# A nanobody against a 2Fe-2S ferredoxin, edit by edit

The surface covered by this nanobody lay on a 2Fe-2S ferredoxin from Hyphomicrobiales. It consisted mostly of a short helical stretch, where aspartates sat among uncharged side chains, with a few loop residues alongside.

Target sequence: MTRLIVTAGDGTRHEVEAADGLSLMEALRPLDIGIAGECEGSAACASCHVWVADAWIARLPEPEDAEADMLDCAFNTRAGSRLSCQLRVGPELEGLEVTVPHA

Starting nanobody (VHH): EVQLVESGGGLVQPGRSLTLSCAASGFTDSSYPMGWYRQAPGKQRELVAAILLENTGYADSVKGRFTISRDNAKNSIYLQMNSLRPEDTALYYCARKEKGALWEDGVWGQGTQVTVSS

Here is the predicted structure of the unmutated complex.
């Protein structure tokens, strides 16, 4: 189990324990806070878009071309923007902080 | 010089459809993300649809009702708006940006007004 910290668009903080091996999207979707998986993790939509906290950006693998292209179709992007379906829950993500994008 | 010109807006009844067009001049290349924004009076501008190559993105409020498309031969994008609602009333802008850049730093058209009124 890996602990994740998610801030919803309204500022509400959620602490989640997730099974290793899930995608980050799969771990966050049950919270019903605006993380969806409409393309089922294929990087063909931005419904799983999250902002990764600044301290974590360099610790994550670089987005691949499909993710980067899809992020160019997403709104409210910033330096830490990632598609949560492209990140895998595991011990290396213990304490990961993400925020649901908002205006 | 890149310029974007929107057309196709108008006054329609709820439940009807409209198609917006955006013609680009001064560039020819589909590698630029393009999209449609809207701004209702007193509200912030919001993205409603975006397209890059085969990828599309939609705001939740328009998914299943609006469809963005691109015609590279005409250097144009379109927004098919079905099942229009009064809350879709807004000035609709076409936008283009560089890959990896922010939308606010891109090129924007003058807008075309869509009014949905019973």
């Amino acid at each position: 189990m890996t602990r994740l910290i998610v801030t919803a668009g309204d500022g509400t903080r959620h602490e989640v324990e997730a099974a290793d091996g899930l995608s980050l999207m799969e771990a966050l979707r049950p919270l019903d806070i605006g993380i969806a998986g409409e393309c089922e993790g294929s990087a063909a939509c931005a419904s799983c878009h999250v902002w990764v906290a600044d301290a974590w950006i360099a610790r994550l693998p670089e987005p691949e071309d499909a993710e980067a292209d899809m992020l160019d179709c997403a709104f409210n992007t910033r330096a830490g923007s990632r598609l949560s379906c492209q990140l895998r829950v595991g011990p290396e993500l213990e304490g990961l902080e993400v925020t649901v994008p908002h205006a | 010089e890149v310029q974007l010109v929107e057309s196709g807006g108008g006054l329609v009844q709820p439940g009807r459809s409209l198609t917006l067009s955006c013609a680009a001049s001064g560039f020819t290349d589909s590698s630029y993300p393009m999209g449609w924004y809207r701004q209702a009076p007193g509200k912030q501008r919001e993205l409603v649809a975006a397209i890059l190559l085969e990828n599309t993105g939609y705001a939740d409020s328009v998914k299943g009702r609006f469809t963005i498309s691109r015609d590279n031969a005409k250097n144009s994008i379109y927004l098919q708006m079905n099942s229009l609602r009064p809350e879709d009333t807004a000035l609709y802008y076409c936008a283009r940006k560089e890959k990896g850049a922010l939308w606010e730093d891109g090129v924007w058209g003058q807008g075309t007004q869509v009014t949905v009124s019973s």

The target's helical residues at the site were D65, A68, D69, M70, D72 and C73, and its loops supplied E38, A74 and F75. Numbering runs sequentially along each chain and follows no antibody scheme. All structures and changes in binding described here were computed, and none was checked by experiment.

Every edit was in the nanobody. Each candidate was built on the current lead, meaning the best design up to that point, and compared with it.

## 1. G to R at position 100

The prediction flagged G to R at position 100, in CDR3, as a possible gain in affinity. The starting design could not be placed reliably on the target, but this candidate could. R100 formed salt bridges with target D69 and D72, lay against A68 and hydrogen-bonded to its backbone, while its own backbone bonded to D72. A long, positive side chain presumably gave the loop an anchor on the acidic helix that glycine could not provide. This candidate became the current lead.

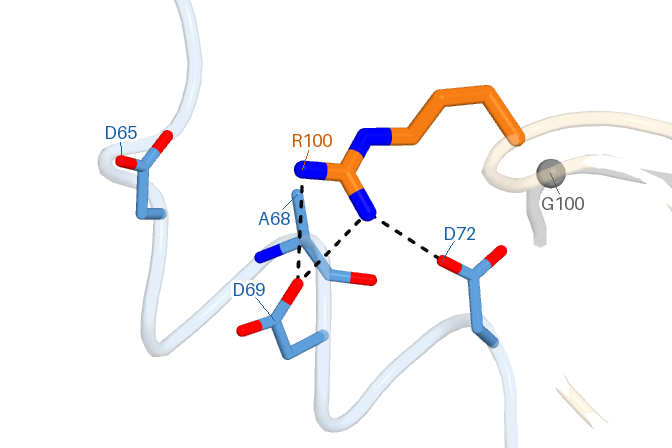
G to R at position 100 beside target D65, A68, D69 and D72, with the old residue in gray, the new side chain in orange and target residues in blue. Throughout, dashed lines are the polar contacts of just the one model drawn; the discussion ignores those that don't recur across predictions.

## 2. R to K at position 100

In the model, R to K at position 100 seemed strongly unfavorable to binding. Where arginine had engaged target A68, D69 and D72, lysine left the nanobody without a dependable pose. The charge was unchanged, so the difference probably lay in arginine's flat guanidinium group, which can share hydrogen bonds across a wider span than lysine's amine. R100 stayed.

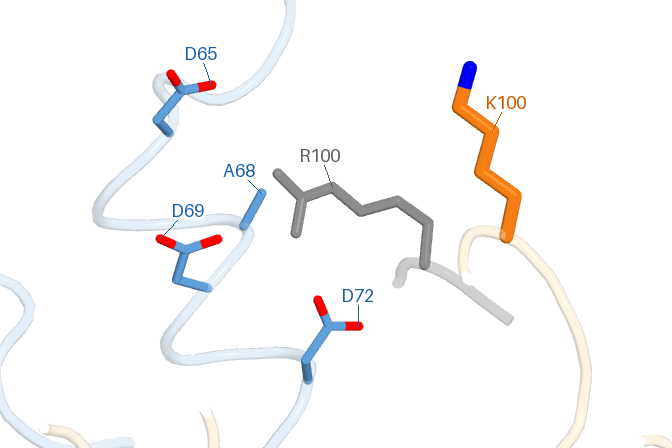
R to K at position 100, laid onto the earlier design's pose, with target D65, A68, D69 and D72.

## 3. N to M at position 55

N to M at position 55, in CDR2, was predicted as likely to be detrimental to binding. N55 had rested against target M70, whereas the variant had no well-defined placement. A longer, nonpolar side chain may have fitted this spot poorly despite the neighboring methionine, though there were no new contacts to confirm that. The edit was dropped.

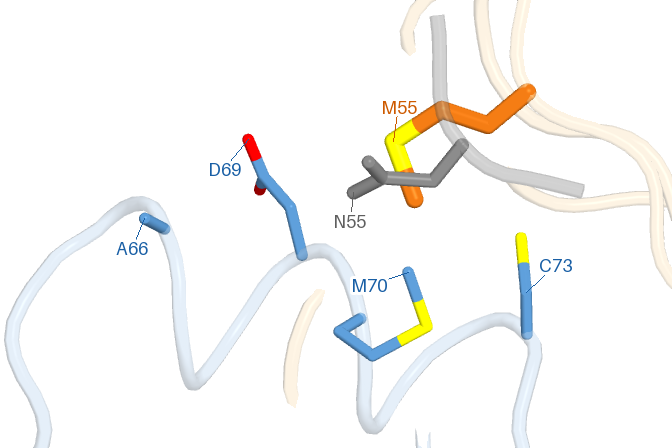
N to M at position 55, with target A66, D69, M70 and C73.

## 4. L to Y at position 53, Y to M at position 58

The bottom line on L to Y at position 53 with Y to M at position 58, both in CDR2, was greatly improved predicted binding. L53 had only grazed target D69, and Y53 now packed against it, perhaps because the ring offered more reach and a broader face. Position 58 brushed target F75 both before and after. The visible change was thus at 53, but the gain could not be divided between the edits. Both passed into the current lead.

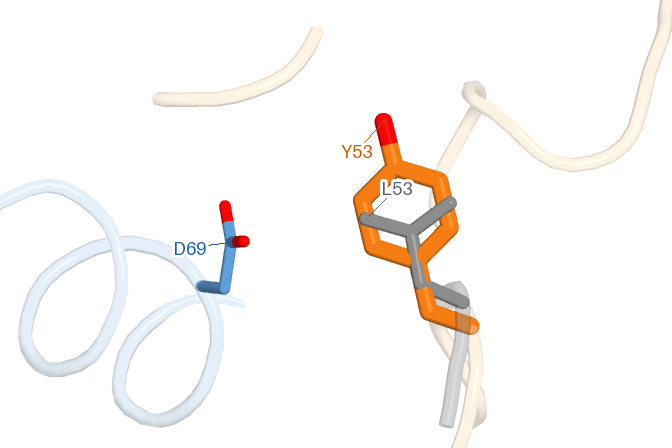
L to Y at position 53, with target D69.

## 5. I to L at position 51, A to R at position 59, A to G at position 101

Per the model, binding moved upward after I to L at position 51 and A to R at position 59 in CDR2, together with A to G at position 101 in CDR3. The contacts did not explain why. Position 51 still skimmed target C73, 59 still leaned on target F75, and 101 remained at the fringe of target D72. All three edits were carried forward, their separate contributions unknown.

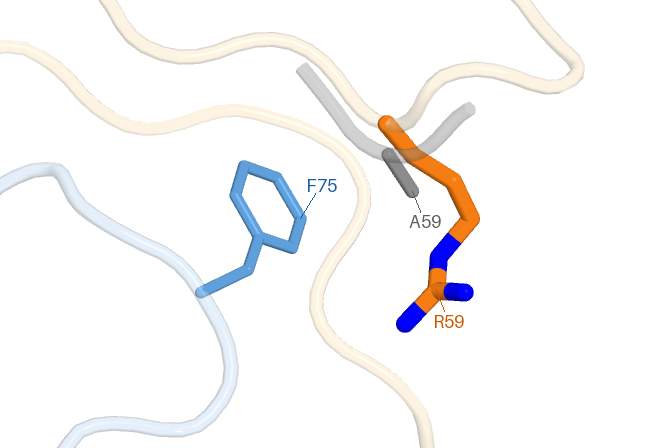
A to R at position 59, with target F75.

## 6. A to V at position 50, N to H at position 55

The candidate with A to V at position 50 and N to H at position 55 was predicted to be a much weaker binder than the current lead. These CDR2 positions kept their respective partners, target C73 and M70. Elsewhere, however, L52 lost its packing on target D72, Y53 its packing on target D69, and R100 its hydrogen bond to the target A68 backbone. Extra bulk at either position may have propped the neighbors away from the helix. Neither edit was kept.

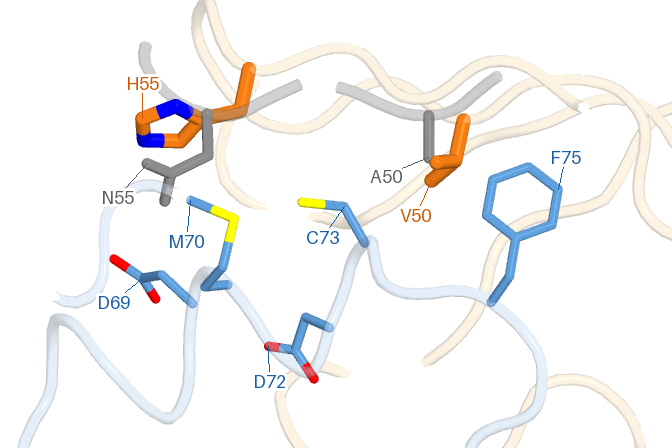
N to H at position 55 and A to V at position 50, with target D69, M70, D72, C73 and F75.

## 7. P to R at position 33, R to I at position 100

P to R at position 33, in CDR1, with R to I at position 100 was flagged for a possible large loss in modelled affinity. In the current lead, P33 sat against target D72, and R100 by now bridged target D65 as well as D69 and D72. The variant gave no trustworthy pose. Isoleucine cannot form those salt bridges, which is a plausible cause, although replacing the proline may also have hurt. The lead was unchanged.

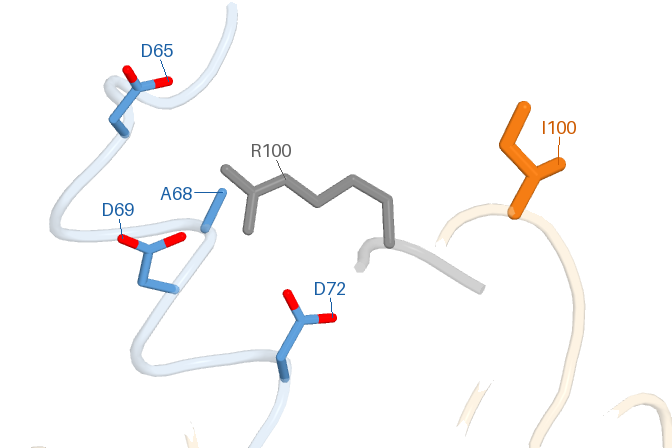
R to I at position 100, laid onto the earlier design's pose, with target D65, A68, D69 and D72.

## 8. L to I at position 52

Placed in the current lead, L to I at position 52 in CDR2 appeared highly unfavorable to predicted binding. L52 had lain across target D69 and D72, but I52 met C73 and F75 in a shifted pose. Binder A50 moved from target C73 to F75, Y53 traded target D69 for packing and a hydrogen bond with D72, and P33 lost its packing on D72. Isoleucine branches closer to the backbone than leucine, so shape was the likely problem. L52 was retained.

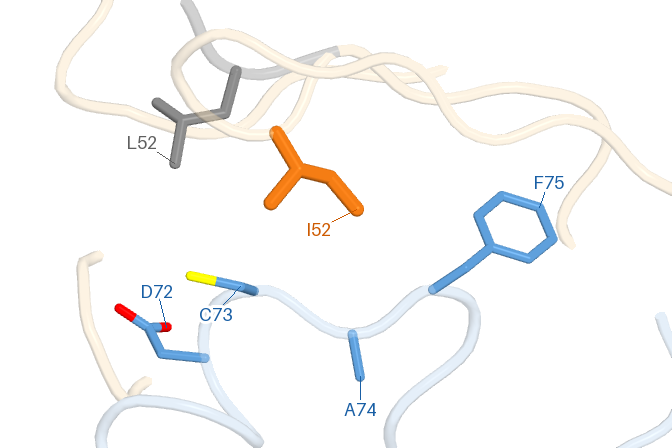
L to I at position 52, with the old binder laid onto the new pose beside target D72, C73, A74 and F75.

## 9. D to S at position 29, R to K at position 59

D to S at position 29 with R to K at position 59 was computed to be roughly neutral for binding. Position 29, in CDR1, made no lasting contact with the target in either form. K59 lay against target F75 as R59 had, suggesting that either side chain's hydrocarbon stem could meet the ring. The current lead stood.

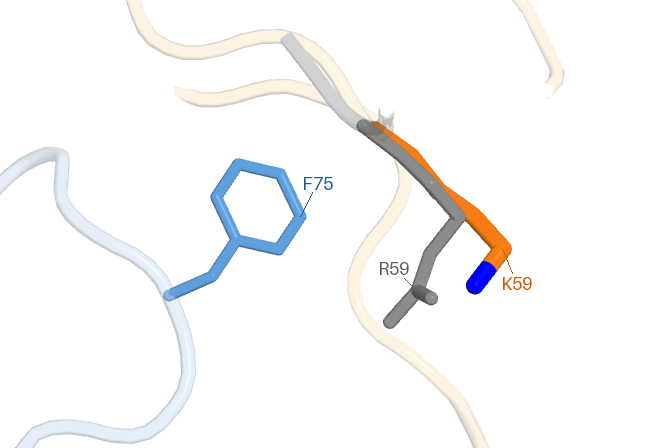
R to K at position 59, with target F75.

## 10. L to V at position 52, N to V at position 55

For L to V at position 52 with N to V at position 55, the net prediction was poorer binding. V52 kept target D69 but exchanged D72 for C73, and V55 added target D69 and C73 to the existing M70 contact. Meanwhile R100 lost its salt bridges to target D69 and D72 and its hydrogen bond to the A68 backbone. The new CDR2 packing apparently did not repay the polar contacts lost in CDR3, and both edits were discarded.

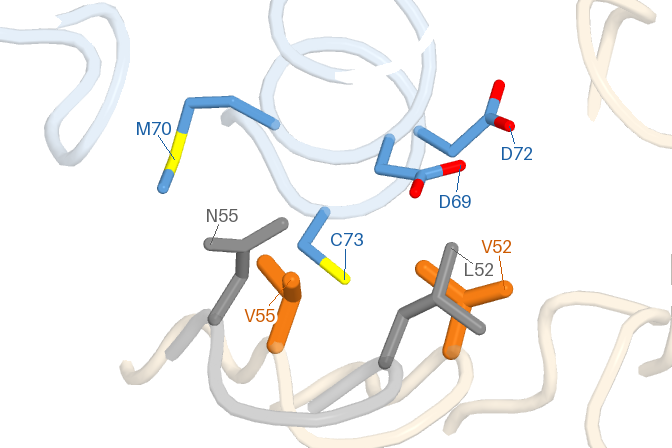
L to V at position 52 and N to V at position 55, with target D69, M70, D72 and C73.

## 11. N to Y at position 55, K to Y at position 99

After N to Y at position 55 and K to Y at position 99, modelled binding fell sharply. Y55 reached beyond target M70 to C45, A46 and C73. In CDR3, position 99 stayed peripheral, brushing target D65 and D69 instead of D69 and D72. Y53 no longer packed against target D69, and R100 lost both its packing and its hydrogen bond at target A68. The large ring at 55 may have made its contacts at their expense, though the edit at 99 could share the blame. Neither was adopted.

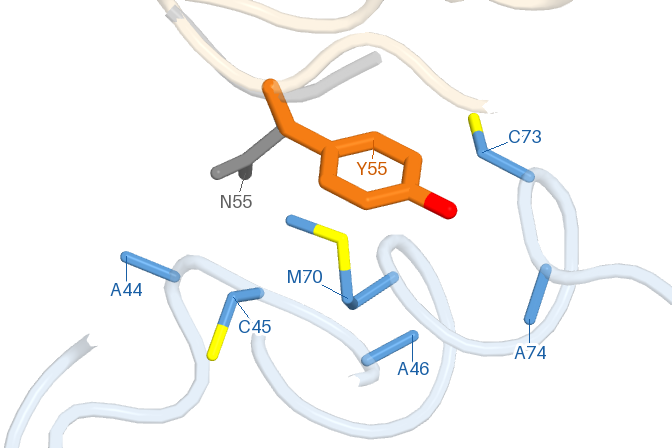
N to Y at position 55, with the old binder laid onto the new pose beside target A44, C45, A46, M70, C73 and A74.

## 12. M to Y at position 58, R to G at position 100

M to Y at position 58 and R to G at position 100, both returns to starting residues, gave a candidate expected to bind much more weakly. Position 58 remained in marginal contact with target F75. G100 preserved the backbone hydrogen bond to target D72, but the salt bridges and the contacts with target A68 were gone. Their loss was the more obvious explanation, although the two edits were not separated. The lead kept M58 and R100.

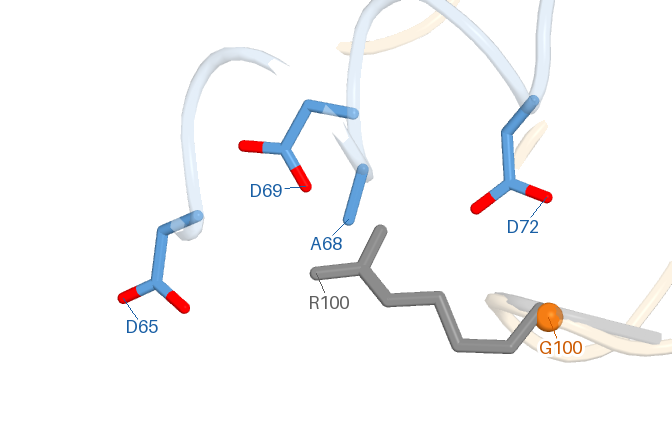
R to G at position 100, with target D65, A68, D69 and D72.

## 13. L to F at position 51

The model flagged L to F at position 51 as a possible large loss of affinity. L51 had scarcely reached target C73, yet with F51 no convincing pose emerged, a result that so slight a contact does not explain. This position usually faces into a nanobody's core, so the ring may have disturbed the support for CDR2. L51 stayed.

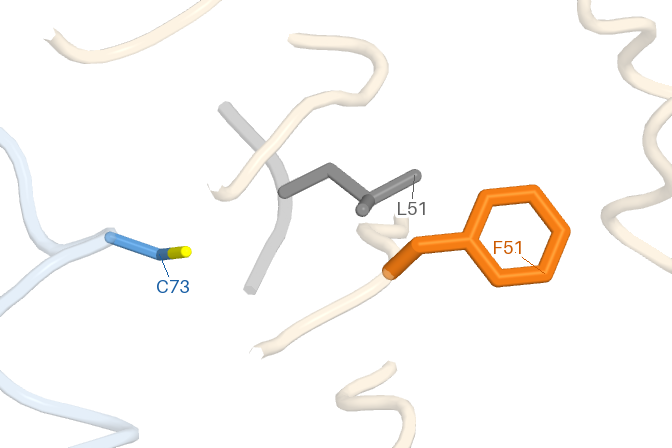
L to F at position 51, with target C73.

## 14. D to S at position 29

On its own, D to S at position 29 seemed inconsequential for predicted binding. Neither residue engaged the target consistently, in agreement with candidate 9. Removing a negative charge can help against an acidic surface, but this one was probably too distant to matter. The edit was not taken up.

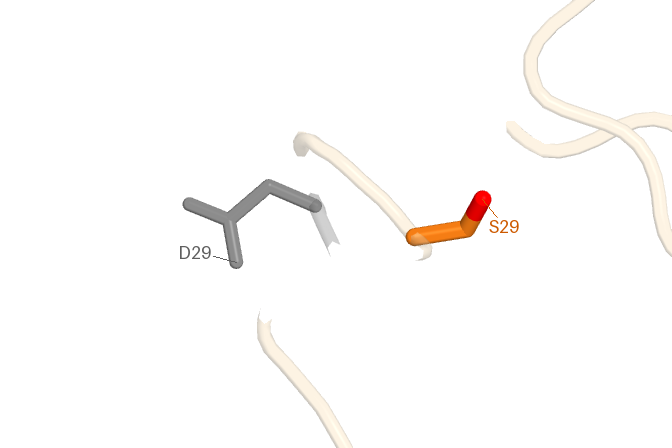
D to S at position 29, with no target residue close enough to be drawn.

## 15. M to Y at position 58, K to R at position 99, R to G at position 100

Together, M to Y at position 58, K to R at position 99 and R to G at position 100 were likely detrimental to binding, according to the prediction. Y58 only grazed target F75, as M58 had, and G100 again kept just the backbone bond to target D72. R99, however, formed salt bridges with target D69 and D72, which K99 had hardly touched. The loss was milder than in candidate 12, which differed only at 99, so the neighboring arginine appeared to substitute in part for R100. The current lead remained in place.

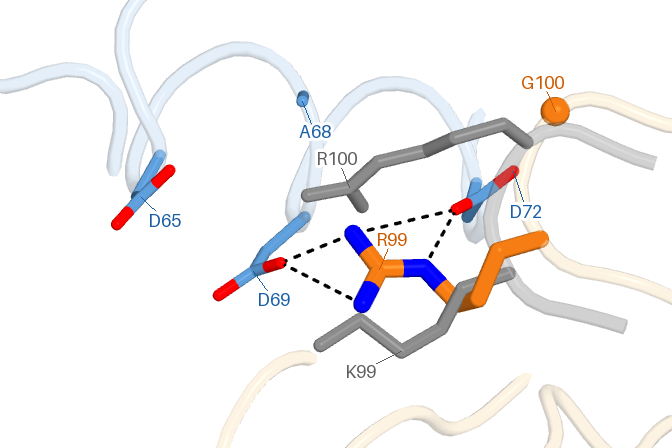
R to G at position 100 and K to R at position 99, with target D65, A68, D69 and D72.

## 16. A to S at position 50, Y to R at position 53

The upshot of A to S at position 50 with Y to R at position 53 was poorer computed binding. S50 stayed against target C73 and added a hydrogen bond to its backbone. R53 found no stable partner, whereas Y53 had rested on target D69. Losing that packing may have outweighed the new bond, and an arginine near acidic residues evidently did not guarantee a salt bridge. Both edits were left behind.

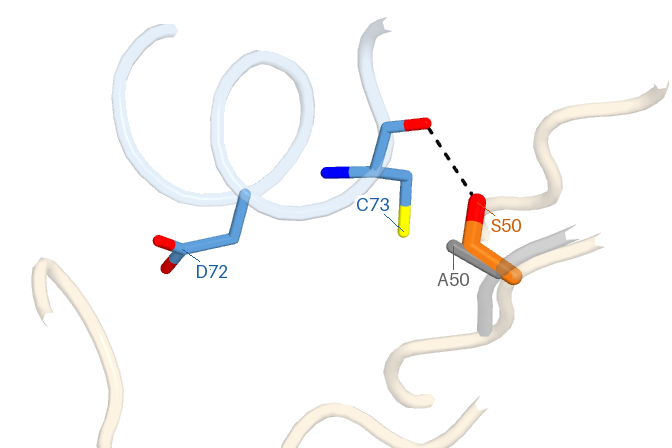
A to S at position 50, with target D72 and C73.

## 17. R to M at position 59

Per the model, R to M at position 59 moved binding neither appreciably up nor down. Methionine lay against target F75, as arginine and lysine had. This supported the idea that the contact relied on nonpolar packing and needed no charge. R59 remained in the lead.

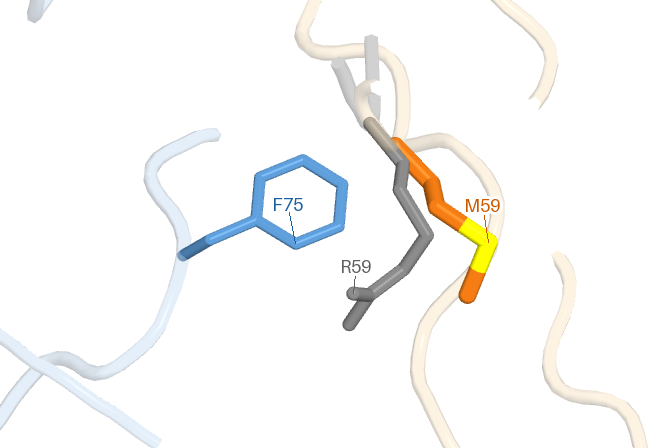
R to M at position 59, with target F75.

## 18. M to I at position 58, R to Y at position 100

With M to I at position 58 and R to Y at position 100, the candidate was modelled as a far weaker binder, and its placement was uncertain. M58 had only skirted target F75, while R100 had held target D65, A68, D69 and D72. Tyrosine offers size and a hydrogen-bonding group but no positive charge, which probably mattered here, although an effect of I58 could not be excluded. Neither edit was kept.

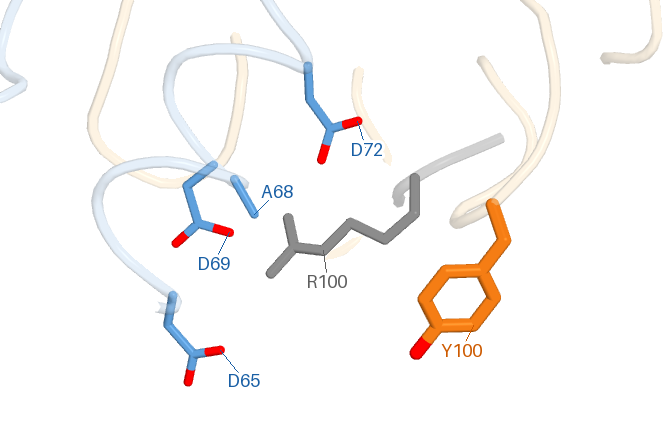
R to Y at position 100, laid onto the earlier design's pose, with target D65, A68, D69 and D72.

## The best design and what the target wants

Candidate 5 ranked highest overall, with predicted binding far better than the start and an interface modelled with moderate confidence. It differed from the start by L51, Y53, M58, R59, R100 and G101.

Final nanobody: EVQLVESGGGLVQPGRSLTLSCAASGFTDSSYPMGWYRQAPGKQRELVAALLYENTGMRDSVKGRFTISRDNAKNSIYLQMNSLRPEDTALYYCARKEKRGLWEDGVWGQGTQVTVSS

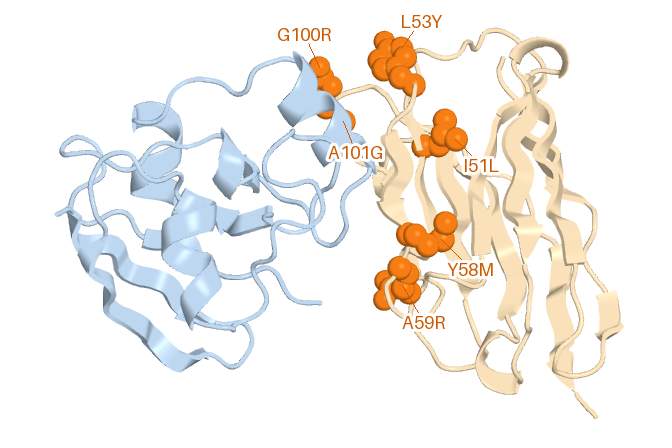
The whole final complex, with the target in pale blue, the binder in pale orange and the side chains that differ from the start as orange spheres.

Above all, the predictions favored arginine at binder position 100, where it paired with target D65, D69 and D72 and bonded to the A68 backbone. Lysine did not replace it, and arginine at 99 compensated only partly. Binder K97 added a salt bridge to target D72, P33 packed against the same residue, and framework L47 met target F75, though none of these three was tested alone.

In CDR2, the predictions favored a close fit: leucine at 52 across target D69 and D72, a small alanine at 50 against target C73, and asparagine at 55 against target M70. Tyrosine at 53, lying on target D69, was favored jointly with methionine at 58. Position 59 accepted arginine, lysine or methionine against target F75, and position 29 accepted aspartate or serine.

The predictions argued against removing R100, placing a beta-branched residue at 52 or putting phenylalanine at 51, and every candidate that replaced N55 fared worse. New contacts did not rescue any candidate that also loosened the hold of L52, Y53 or R100 on the acidic helix.